Designing a minibinder for the cyclin-dependent kinases regulatory subunit

A histidine on a loop of the target, the cyclin-dependent kinases regulatory subunit, offers a binder both a ring to pack against and nitrogens for hydrogen bonding. Around it lie more loops and a patch of beta sheet.

The target sequence is: MSQIQYSEKYFDDVYEYRHVKLPPEIAKLLPKNRLLTENEWRALGVQQSRGWVHYAIHRPEPHIMLFRRQLSSQQINQQHQTLGHAQQVQAAPSQPVN

The starting binder, of 79 residues, is: SAMKRRAAYVKLLKKKFPKLYKRMYLQVKRRIENGGAAEEDNDAAEANGGSEEALFMTLYVIAYQALQGYEDEIERLLQ

Modelled complex:
């Protein structure tokens, strides 16, 4: 009845990103203030291919999980064409790195 | 409300980082228009949600991450 919702992907120069929204019954099982391992988020029922990393917590709405994965060579080529069109210093979403 | 707060973040992203906003808007809109066409990663996950809501939520998530430190400006927009 309740379903996990997966966003479309978006990219910077290095990573692709998506968010995954958990329904309430699953969200209450989500550990607070902690990044999950692959086994842990698979155990919640998140189904996605290998390489996705739970890299950040969306603190206002923690049931929205933030994932990223390193771009493939083919995706980098497509991104290179897009980057050449948009000549901007801010070529990718800035994810503050601690 | 949560919806008003999300809207404030997207609005401020467009104001403070307009080129980032446009780039992300076009990326996500293009994918929605193509029906989330499969790439080499061939995810088993379903792309769910309405197209406008999905676009808005993605821009909101990007805005929240990009606008760390802008909380006072966000609160001013909510007033």
């Amino acid at each position: 009845m309740s379903q996990i919702q997966y966003s479309e992907k978006y990219f910077d120069d290095v990573y692709e990103y998506r968010h995954v929204k958990l329904p309430p019954e699953i969200a209450k099982l989500l550990p607070k203030n902690r990044l999950l391992t692959e086994n842990e988020w698979r155990a919640l029922g998140v189904q996605q291919s290998r390489g996705w990393v739970h890299y950040a917590i969306h603190r206002p709405e923690p049931h929205i999980m933030l994932f990223r994965r390193q771009l493939s060579s083919q995706q980098i080529n497509q991104q290179h064409q897009t980057l050449g069109h948009a000549q901007q210093v801010q070529a990718a979403p800035s994810q503050p790195v601690n | 409300s949560a919806m008003k707060r999300r809207a404030a973040y997207v609005k401020l992203l467009k104001k403070k980082f307009p080129k980032l906003y446009k780039r992300m808007y076009l990326q996500v809109k293009r994918r929605i228009e193509n029906g989330g066409a499969a790439e080499e990663d061939n995810d088993a996950a379903e792309a769910n949600g309405g197209s406008e809501e999905a676009l808005f939520m993605t821009l909101y998530v990007i805005a929240y991450q990009a606008l760390q430190g802008y909380e006072d400006e966000i609160e001013r927009l909510l007033q």

All structures and binding effects here are computed, and none has been tested by experiment.

The binder's helix 3 lies across target Tyr10, His19, Leu66 and that histidine, His58. Helix 1 reaches target Glu61, helix 2 follows the target loop around Glu8 and Phe11, and a long binder loop passes target Tyr6 and Arg18. Each step makes substitutions in the best design so far, called the reference.

Step 1 makes F17Y, adding a hydroxyl to a binder loop residue with no lasting target contact. Predicted binding is essentially unaffected, and the reference stays. Tyr17 finds no steady partner either, which probably explains the indifference.

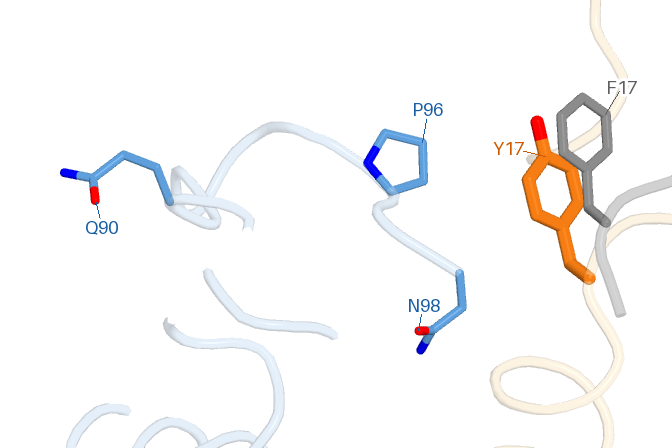
F17Y is shown with target Gln90, Pro96 and Asn98, with the old side chain gray, the new one orange and target residues blue. These views use one predicted model apiece and draw its polar contacts as dashes; the discussion ignores those that don't recur across predictions.

Step 2 pairs E46R, at a loop glutamate that grazes target Tyr6, with T58V, at a helix 3 threonine resting on target Tyr10. With both in place, the binder is expected to bind better, and it becomes the reference. Arg46 has no steady contact, while Val58 still meets Tyr10. A methyl in place of a hydroxyl may suit that aromatic ring, though neither substitution is tested alone.

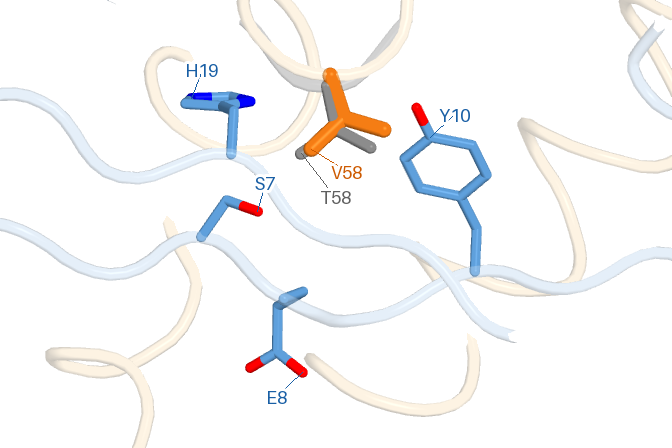
T58V is shown with target Ser7, Glu8, Tyr10 and His19.

Step 3 makes Y60H and Q65M in helix 3. Binder Tyr60 packs against target His58 and hydrogen bonds to it and to Glu61, while Gln65 lies on target Leu66. Against the reference, the pair raises predicted affinity and is carried forward. His60 keeps both interactions with His58, and Met65 spreads over target Ala56, Leu66 and Ser94. A flexible nonpolar chain plausibly fits this largely hydrophobic patch better than an amide, but His60 may also contribute.

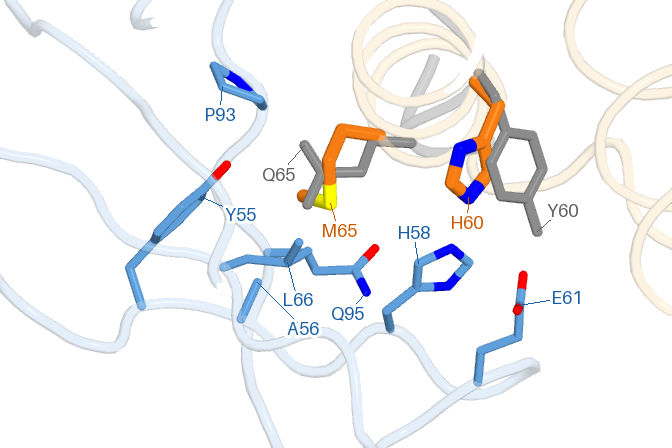
Q65M and Y60H are shown with target Ala56, His58, Glu61 and Leu66.

Step 4 makes H60K and M65E, replacing the binder residues that now touch target His58 and the Leu66 patch. The target is predicted to be bound far more weakly than by the reference, so both are dropped. Lys60 forms a salt bridge with target Glu61, and Glu65 hydrogen bonds to His58. These polar links apparently cannot repay the packing lost at both positions.

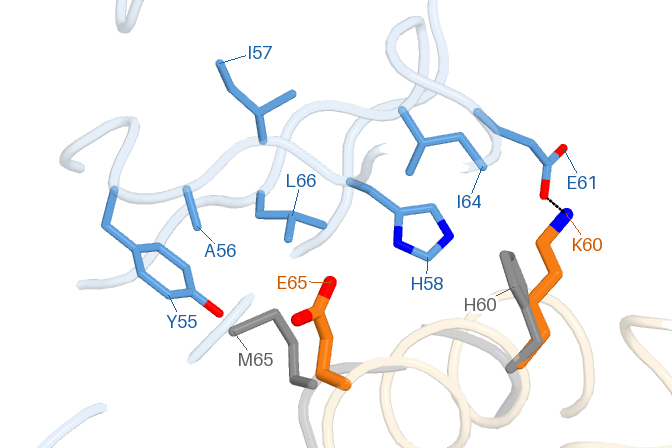
M65E and H60K are shown with target Ala56, His58, Glu61 and Leu66.

Step 5 combines R6L and A47S. Arg6, in helix 1, forms a salt bridge with target Glu61 near the like-charged Lys21, and binder loop residue Ala47 rests on target Glu8. Modelled binding suffers greatly. Leu6 touches Glu61 but cannot pair with its charge, Ser47 has no stable partner, and the binder shifts, losing the hydrogen bonds from its Tyr64 to the target backbone. The salt bridge may help hold the binder in position.

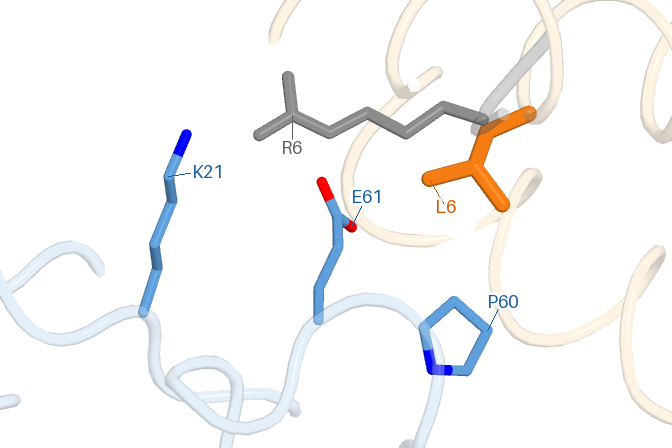
R6L is shown with target Lys21, Pro60 and Glu61.

Step 6 replaces the same arginine through R6Y and adds N48L, where the loop asparagine hydrogen bonds to the backbone of target Tyr6. This binder is expected to bind much worse. Tyr6 of the binder only brushes target Lys21, Glu61 and Ile64, and Leu48 hardly reaches target Gln5 and Tyr6. The pose moves, and either lost polar anchor could be responsible.

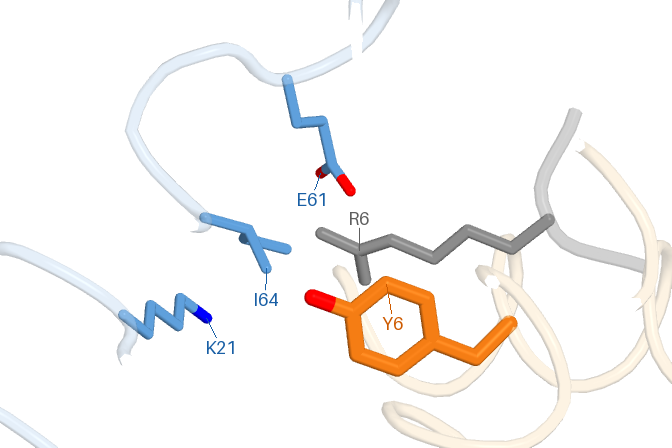
R6Y is shown with target Lys21, Glu61 and Ile64.

Step 7 makes G36R and A47N in the long loop, where Gly36 skims target Glu8 and Ala47 packs against it. The pair keeps predicted affinity near baseline and is not adopted. Arg36 remains marginal, and Asn47 makes no lasting contact. As the pose shifts, binder Asp43 loses its salt bridge to target Arg69 while Asp41 gains one to target Arg18, perhaps an even exchange.

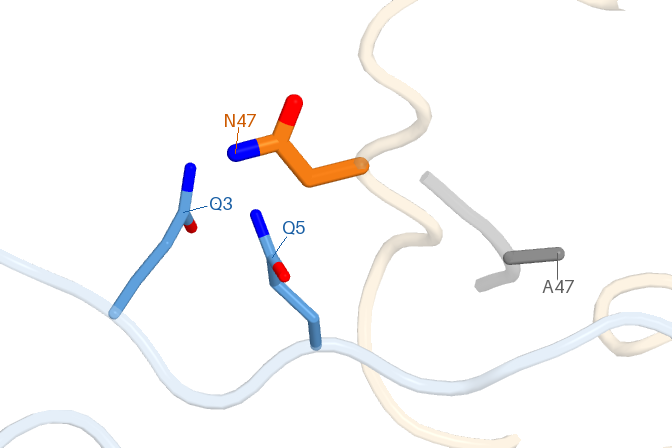
A47N is shown with target Gln3 and Gln5, the old binder laid onto the new pose.

Step 8 joins N48S, beside the backbone of target Tyr6, to M65E, on the target's Leu66 patch. The target is predicted to be held far less well than by the reference. Ser48 preserves the backbone hydrogen bonds, whereas Glu65 only grazes target Tyr55 and Leu66, and binder Tyr64 loses its bonds to the target backbone. Suspicion falls on the glutamate, since a carboxylate is costly to pull from water onto a nonpolar surface.

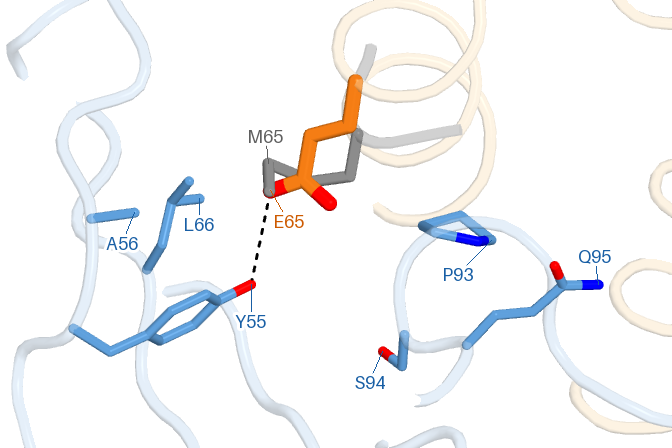
M65E is shown with target Tyr55, Ala56, Leu66 and Ser94.

Step 9 makes Y64R alone. This helix 3 tyrosine lies against target His58 and Pro60 and hydrogen bonds to the backbone of Ile57 and Arg59. Computed binding suffers severely. The variant cannot be placed on the target with confidence, so the contacts of Arg64 are unknown. Presumably a flexible cation cannot replace a rigid ring that both packs and positions a hydroxyl.

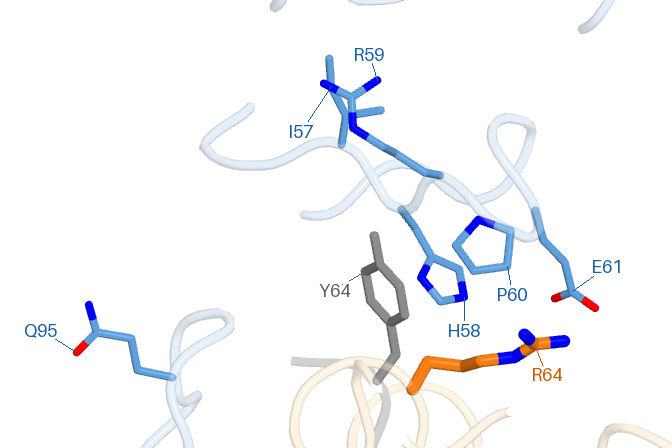
Y64R is shown with target Ile57, His58, Arg59 and Pro60.

Step 10 makes R31Q in helix 2. Arg31 lies on target Glu8 and Phe11 and forms a salt bridge with Glu8, close to the positive Lys9. With glutamine in place, the binder is expected to bind worse. Gln31 keeps only the Phe11 contact, and the pose shifts. Pairing with Glu8 seems to outweigh any repulsion from Lys9.

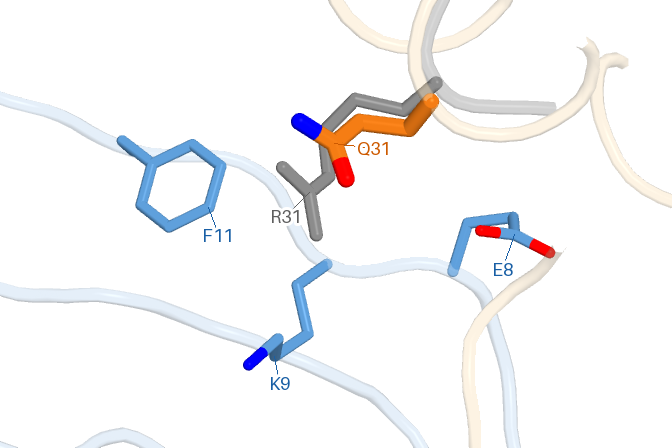
R31Q is shown with target Glu8, Lys9 and Phe11.

Step 11 combines E40M, at a loop residue that just reaches target Lys9, with M65S, at the methionine covering target Ala56, Leu66 and Ser94. Relative to the reference, this sharply lowers predicted affinity. Neither new side chain holds a steady contact. Serine is probably too short and polar to cover the patch, although the lost charge at binder position 40 could matter too.

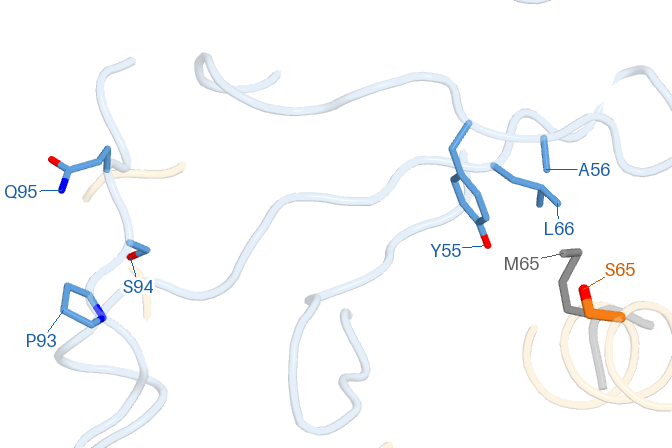
M65S is shown with target Tyr55, Ala56, Leu66 and Ser94.

Step 12 makes G35Y and I62F. Loop residue Gly35 lightly touches target Glu8, and Ile62 in helix 3 sits on target Tyr10. The target is predicted to be bound much more weakly. Tyr35 finds no partner, Phe62 meets target Tyr10 and Ala91, and the binder moves, with helix 2 losing some packing on target Glu8 and Phe11. The larger ring at 62 may crowd the interface, or the loop may need glycine's flexibility.

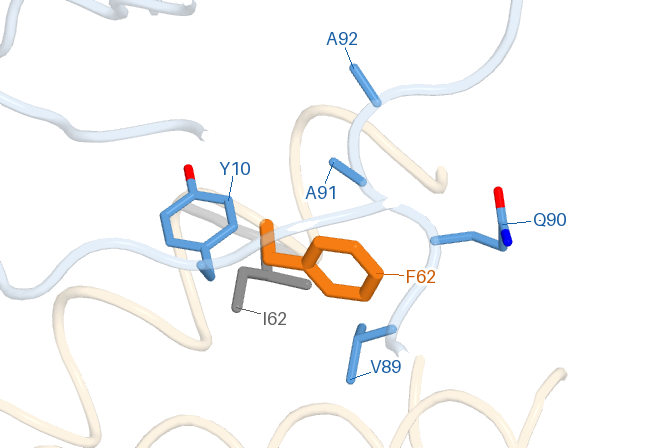
I62F is shown with target Tyr10, Val89 and Ala91.

Step 13 pairs R5F, at a helix 1 arginine lying on target Pro60, with A45M, at a loop alanine against target Tyr6 and Gln48. Predicted binding suffers. Phe5 retains the proline contact, but Met45 has no steady one, and in the shifted pose binder Met65 leaves target Ala56 and Leu66. A long side chain may not fit where the alanine sits.

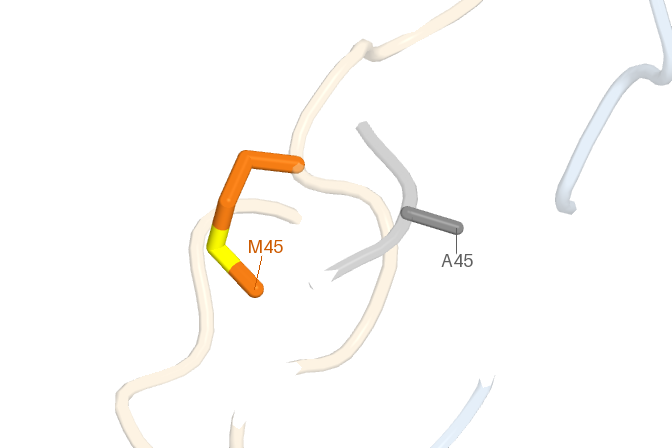
A45M is shown with the old binder laid onto the new pose and no target residue near enough to draw.

Step 14 makes E40Q, at the fringe of target Lys9, and M65H, on the target's Leu66 patch. With these in place, the binder is expected to bind far worse. Gln40 has no lasting contact, and His65 hydrogen bonds to target His58 instead of covering the patch. As with glutamate and serine, a polar residue seems a poor replacement for methionine, though each is tried alongside another substitution.

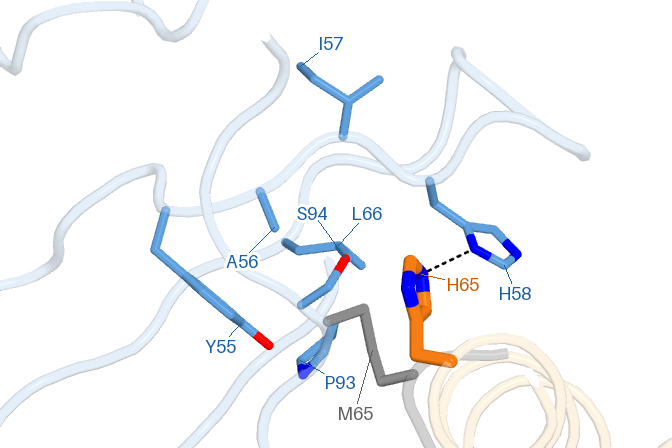
M65H is shown with target Ala56, His58, Leu66 and Ser94.

Step 15 makes G36Y and A45K in the loop, where Gly36 brushes target Glu8 and Ala45 meets target Tyr6 and Gln48. The pair lowers modelled affinity far below the reference. Neither new residue settles on the target, and as the binder shifts, its Asp43 loses salt bridges to target Arg18 and Arg69. Bulk at position 45 is again a plausible cause, but Tyr36 cannot be excluded.

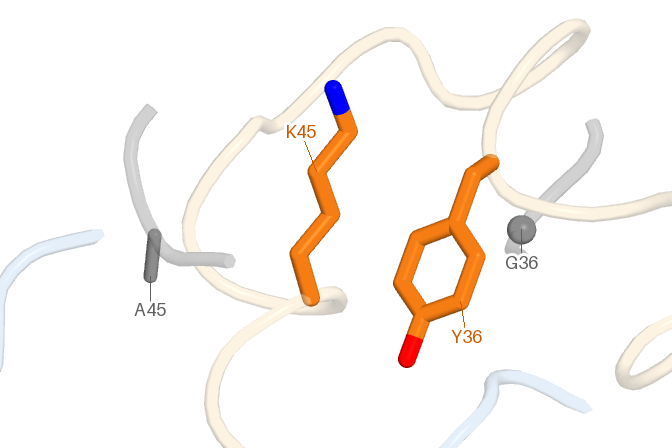
A45K and G36Y are shown with the old binder laid onto the new pose and no target residue within drawing range.

Step 16 makes A47V alone, at the loop alanine resting on target Glu8. The target is predicted to be bound better, and this design becomes the reference. Val47 only skims target Gln5, Tyr6 and Ser7, which hardly explains the gain. Nearby, however, the backbones of binder Asp43 and Ala44 gain hydrogen bonds to target Arg18, and Ala45 now meets Glu8. The branched valine may favor a better-fitting loop shape.

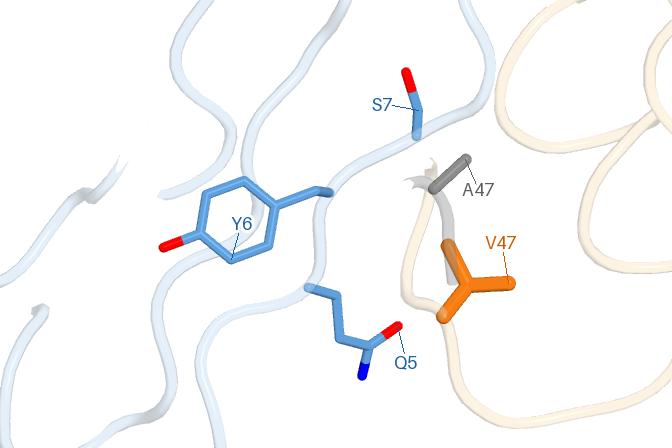
A47V is shown with target Gln5, Tyr6 and Ser7, the old binder laid onto the new pose.

This is the best design overall. It carries E46R, A47V, T58V, Y60H and Q65M, has a confidently modelled interface, and is predicted to bind far better than the start.

Its sequence is: SAMKRRAAYVKLLKKKFPKLYKRMYLQVKRRIENGGAAEEDNDAARVNGGSEEALFMVLHVIAYMALQGYEDEIERLLQ

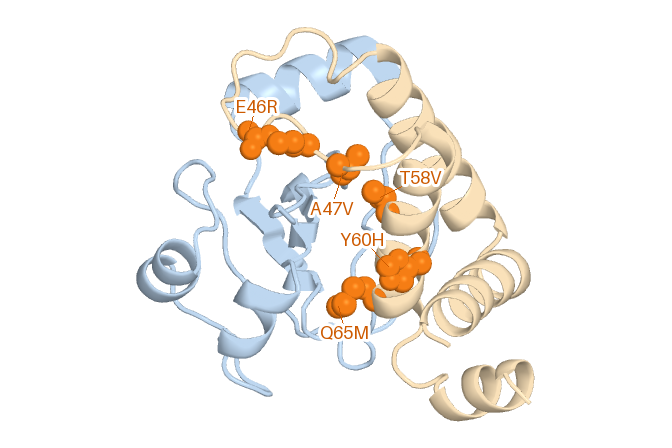
The whole final complex is shown with the target pale blue, the binder pale orange and side chains that differ from the start as orange spheres.

For this target, the predictions favor a largely nonpolar face on helix 3: Val58 and Ile62 on target Tyr10, Val61 on target His19 and Leu66, and Met65 over target Ala56 and Leu66. Around target His58 they favor rings that can also hydrogen bond, binder His60 and Tyr64. Complementary charges complete the interface, with binder Arg6 facing target Glu61, Arg31 facing target Glu8, and Asp43 facing target Arg18 and Arg69. The binder loop fares best with a small residue at 45, valine at 47 and a backbone that pairs with target Tyr6.

Single substitutions support Tyr64, Arg31 and Val47, while the other preferences rest on paired substitutions or contacts alone. With that caution, the predictions argue against polar or charged residues at binder position 65, removing the ring at 64 or the positive charges at 6 and 31, and adding bulk at 35, 45 or 62.